Variants of a minibinder against a DUF4440 domain-containing protein

The target is a DUF4440 domain-containing protein from the Terrabacteria group.

Target sequence: MMTPIEFLHEYEQRTNTHRFEEVAPLIADTAVYWFNDGSFQGIEAIKQAFEKTWALIQDEQYTIENVQWLVEDQQSAVCIYLFRWQGNVEGQLMQGMGRGTSILKKVDGQWKVIHEHLSSLPQ

Starting binder sequence: SGRTPASEAARERLIRAYRRRLRRARPPSTKRFLRILINRAREVDMPEEDFAEAQRRIEAAPESRLFDSLFFVLFLIRQKAKAFKEAQEAAQ

Nothing here is measured; every structure and every effect on binding is a computed prediction.

The binder is first altered by Arg32Lys, which tightens its predicted grip on the target. In helix 2, the arginine only grazes target Gln92, Leu93 and Met94. Lysine settles against Gln92 and Met94 and hydrogen-bonds to the Leu93 backbone, so its shorter side chain seems a better match for this strand. The swap is kept.

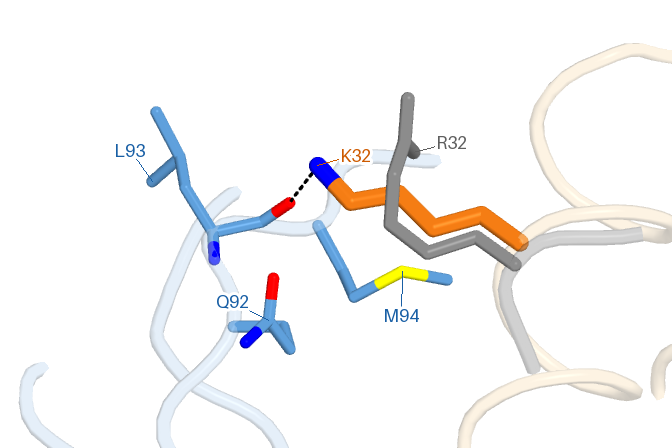
Arg32Lys, with the old side chain in gray, the new one in orange, and target Gln92, Leu93 and Met94 in blue. The close-ups each come from a single predicted structure, whose polar contacts are dashed; some don't hold up in repeat predictions, and the text doesn't count them.

Predicted affinity for the Phe67Leu mutant goes down against the best design so far. Phe67, in binder helix 4, rests on target Trp85 and Met94, whereas leucine leaves both and only brushes target Ser120. A broad aromatic ring probably covers this nonpolar patch better. Phe67 stays.

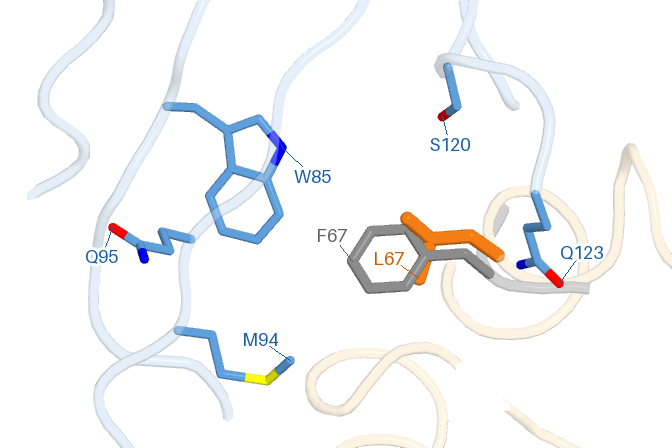
Phe67Leu beside target Trp85, Met94, Gln95, Ser120 and Gln123.

The effect of Phe33Tyr is a large drop in modelled target engagement. In helix 2, Phe33 lies against target Val89 and Met94. The added hydroxyl may be poorly tolerated among these nonpolar side chains, but the mutant cannot be placed reliably on the target, so there are no new contacts to check. The swap is dropped.

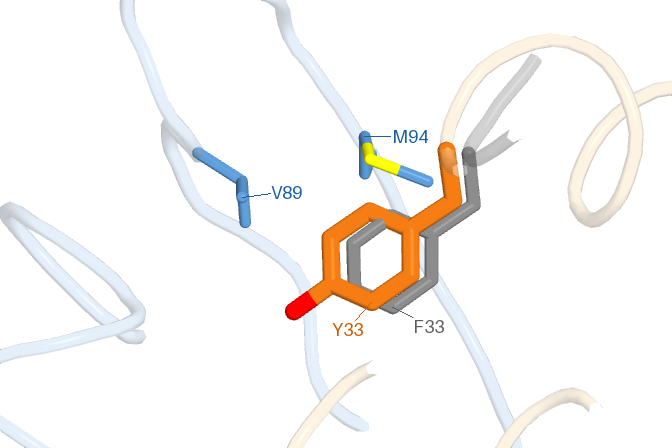
Phe33Tyr with target Val89 and Met94.

With Phe67Glu+Asp68Leu on the binder, predicted binding is far down, and no dependable complex emerges. In helix 4, one swap puts a charge where a ring meets target Trp85 and Met94. The other removes the carboxylate that hydrogen-bonds to target Asn36 and Ser120. Either could account for the loss, and neither is kept.

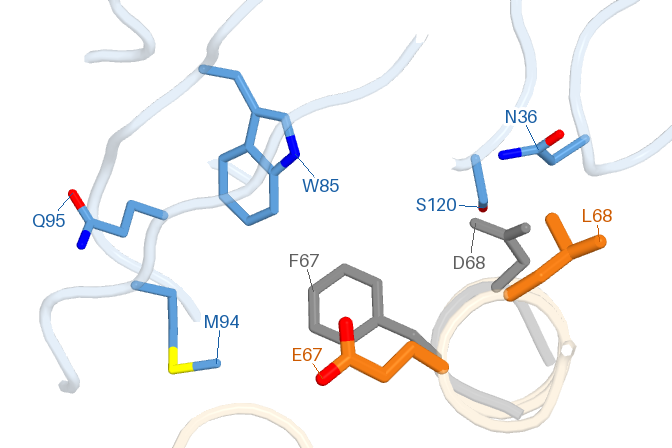
Phe67Glu+Asp68Leu among target Asn36, Trp85, Met94, Gln95 and Ser120.

Altering the binder by Phe75Met leaves its computed grip about as it was. Both side chains reach from helix 4 to target Lys52 and Leu56, suggesting that a long, flexible, nonpolar residue can stand in for the ring. The best design so far retains Phe75.

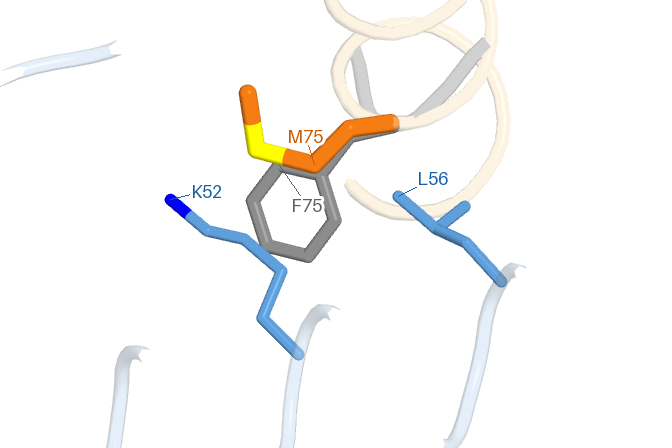
Phe75Met next to target Lys52 and Leu56.

Predicted affinity for the Phe75Val mutant falls. Valine still meets target Lys52 but loses Leu56, and elsewhere binder Phe33 comes away from target Val89. The short, branched side chain likely lacks the reach of phenylalanine or methionine. It is set aside.

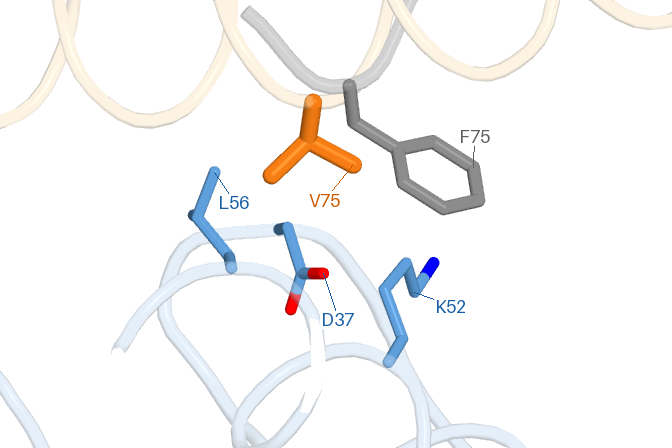
Phe75Val with target Asp37, Lys52 and Leu56.

Lys32Val reduces modelled engagement relative to the best design so far. Valine preserves the packing against target Gln92 and Met94, but its side chain cannot hydrogen-bond to the Leu93 backbone. The original arginine also lacks that bond, which supports it as the source of lysine's advantage. Lys32 stays.

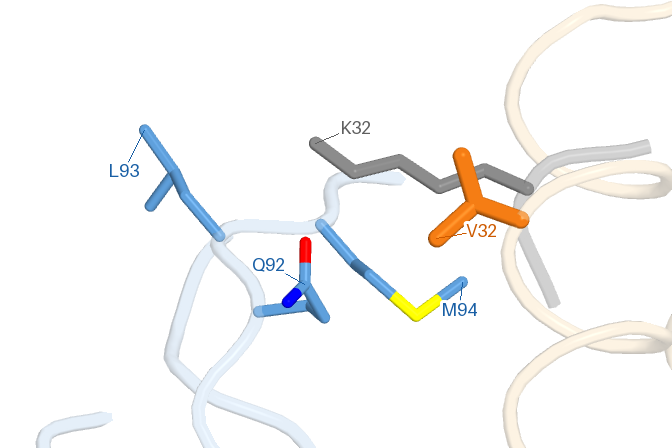
Lys32Val alongside target Gln92, Leu93 and Met94.

With Leu74Ile on the binder, expected binding is down. Leu74, in helix 4, fits against target Leu56 and Glu90, while the mutant's position on the target is uncertain. Isoleucine has the same size and similar hydrophobicity, so branching nearer the backbone may spoil the fit or suit the helix less. Leucine is retained.

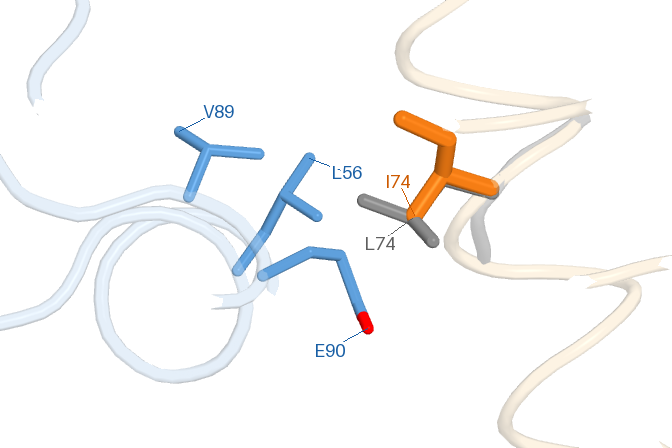
Leu74Ile near target Leu56, Val89 and Glu90.

The binder is altered by Arg78Ser, and its predicted hold loosens. From helix 4, Arg78 hydrogen-bonds to the backbone of target Ala55, lies along Leu56 and forms a salt bridge with Glu90. Serine makes no lasting contact, presumably because it has neither the length nor the charge. Arg78 stays.

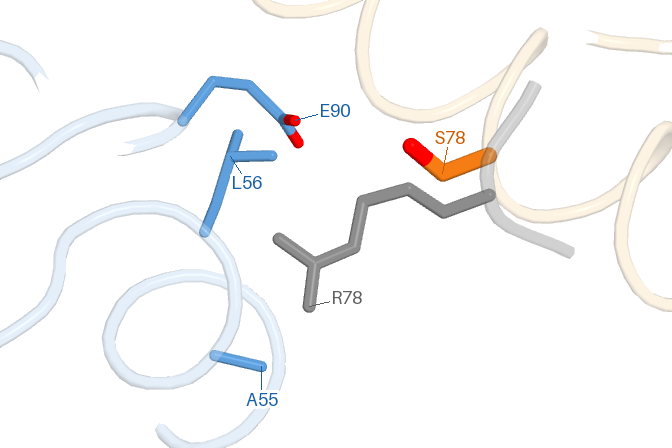
Arg78Ser with target Ala55, Leu56 and Glu90.

Predicted affinity for the Leu37Val mutant stays about the same. Neither residue at this helix 2 position touches the target consistently, which may be why a smaller side chain matters little. The swap is not carried forward.

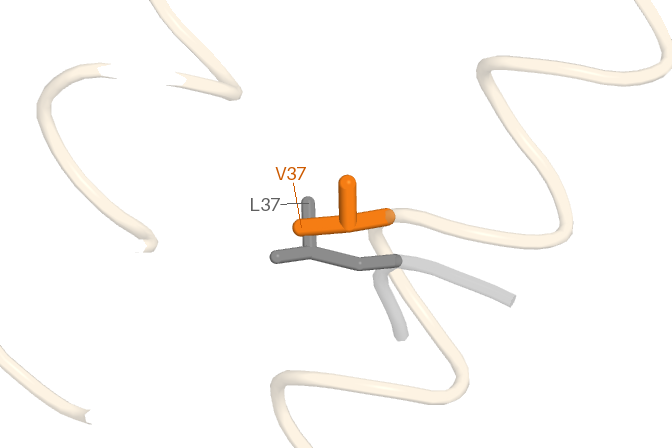
Leu37Val, with no target residue near enough to draw.

The effect of Phe75Trp is a large rise in computed engagement. Tryptophan lies on target Lys52 and Leu56, just as phenylalanine does, so the list of partners does not explain the gain. Its larger ring plausibly covers them more fully, consistent with methionine holding level and valine falling short. Trp75 joins Lys32 in the best design so far.

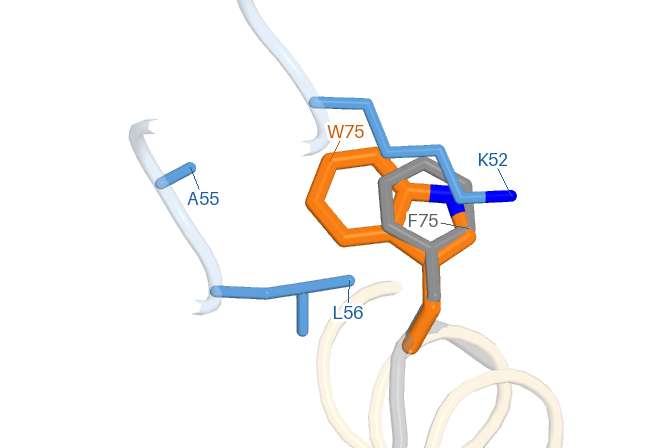
Phe75Trp beside target Lys52, Ala55 and Leu56.

With Leu74Arg on the binder, predicted binding is sharply down. Target Glu90 might look like a partner for arginine, but the leucine also presses against nonpolar target Leu56, and the mutant yields no trustworthy bound arrangement. Together with the isoleucine result, this suggests a site that needs both leucine's shape and its hydrophobicity. Leu74 stays.

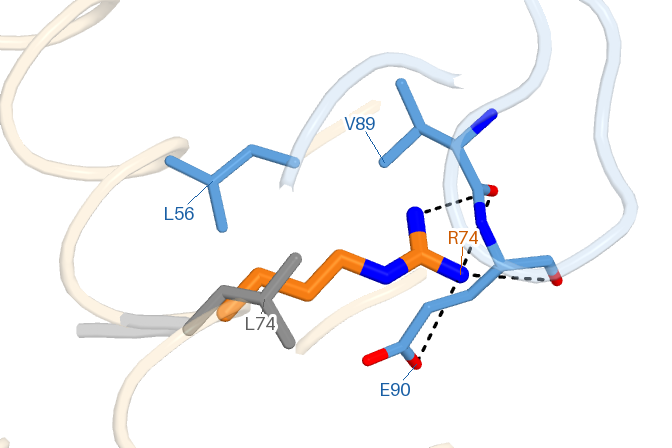
Leu74Arg among target Leu56, Val89 and Glu90.

Altering the binder by Arg40Lys+Phe72Asp greatly tightens its modelled grip. In helix 2, Lys40 keeps the arginine's salt bridge to target Glu90 and also packs against that residue. In helix 4, Phe72 has no persistent target contact, whereas Asp72 forms a salt bridge with target Lys52, although it sits near the like charge of target Asp37. This mutant cannot apportion the gain between the swaps, and both are carried forward.

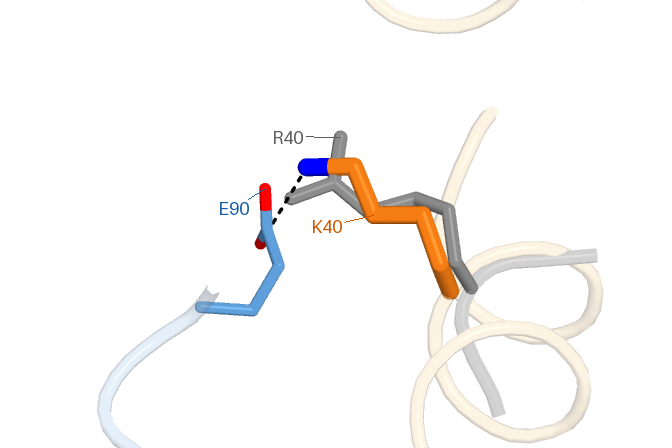
The Arg40Lys swap with target Glu90.

Predicted affinity for the Trp75Gln mutant drops steeply. In the best design so far, Trp75 covers target Lys52, Leu56 and now Ala55. Glutamine still touches Lys52 and Leu56 and adds a hydrogen bond to Lys52, but it loses Ala55, and binder Arg78 no longer rests on Leu56. A hydrogen bond appears to be a poor exchange for a broad nonpolar surface here. Trp75 is retained.

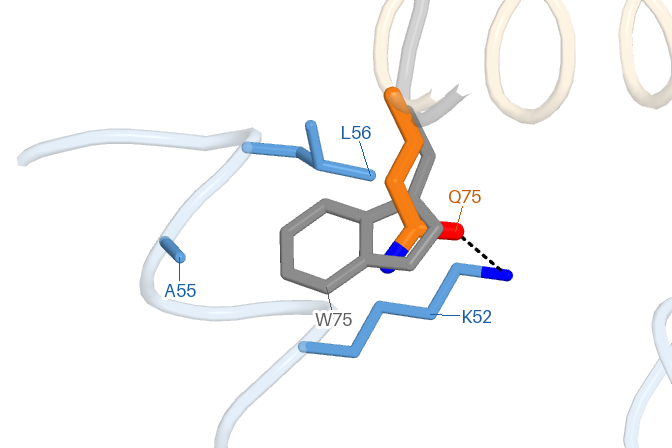
Trp75Gln next to target Lys52, Ala55 and Leu56.

Asp72Gly leaves computed engagement comparable to that of the best design so far. Glycine gives up both the salt bridge to target Lys52 and the close approach to target Asp37, so attraction and repulsion may roughly cancel. The earlier paired gain may therefore owe more to binder Lys40, or to removing Phe72, than to aspartate itself. Asp72 remains.

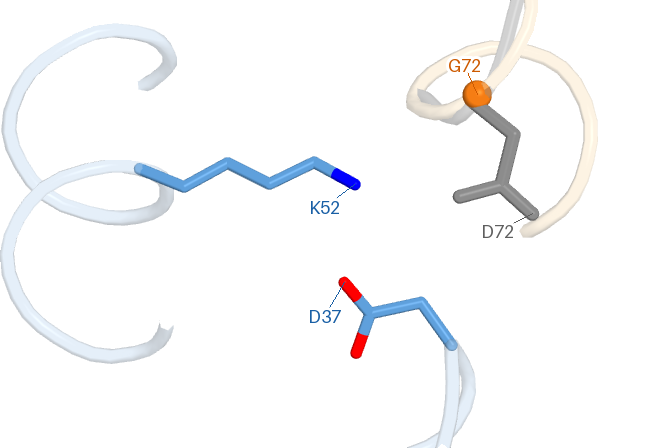
Asp72Gly with target Asp37 and Lys52.

With Phe33Met+Phe67Leu on the binder, predicted binding is down. Met33 maintains the contacts with target Val89 and Met94, but Leu67 loses target Trp85 and only skims Met94 and Gln123. Binder Ser29 gains a hydrogen bond to the target Gln95 backbone and binder Ile36 reaches Val89, without making up the difference. Phe67Leu is the likelier cause, given its earlier result alone, though Phe33Met is not tested separately. Neither is kept.

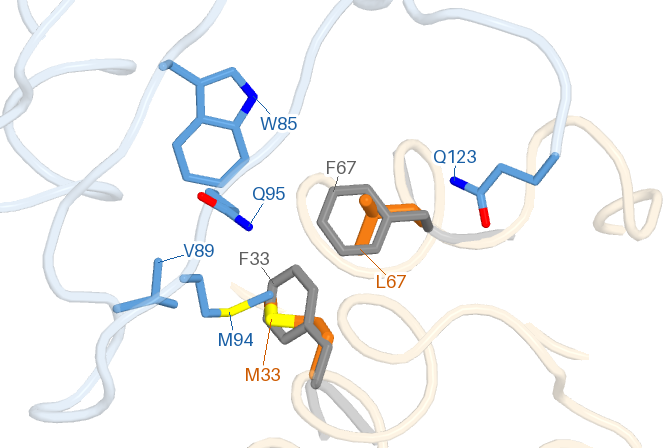
Phe33Met+Phe67Leu among target Trp85, Val89, Met94, Gln95 and Gln123.

The best design overall carries Arg32Lys+Arg40Lys+Phe72Asp+Phe75Trp. It is predicted to bind far better than the start, and its interface is modelled with confidence.

Final binder sequence: SGRTPASEAARERLIRAYRRRLRRARPPSTKKFLRILINKAREVDMPEEDFAEAQRRIEAAPESRLFDSLFDVLWLIRQKAKAFKEAQEAAQ

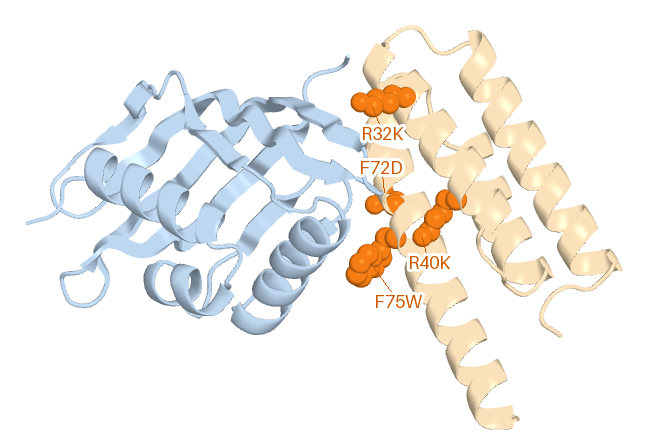
The whole final complex, with the target in pale blue, the binder in pale orange and the side chains that differ from the start as orange spheres.

Against this target, the predictions favor a nonpolar core on binder helices 2 and 4: phenylalanine at 33 and 67 against target Trp85, Val89 and Met94, leucine at 74 against target Leu56 and Glu90, and tryptophan at 75 across target Lys52, Ala55 and Leu56. Binder Ile36 and Phe71 also pack into the interface but are never varied.

Around that core, they favor lysine at binder position 32 for the target Leu93 backbone, and arginine at 78 for the target Ala55 backbone and Glu90. Binder Lys40, facing Glu90, and Asp68, bonded to target Asn36 and Ser120, are worth keeping, though the evidence comes only from paired swaps. Binder position 37 tolerates valine, and 72 does about as well with glycine as with aspartate. The predictions argue against tyrosine at 33, leucine at 67, isoleucine or arginine at 74, small or polar residues at 75, short side chains at 32 and 78, and a charge at 67 combined with a nonpolar residue at 68.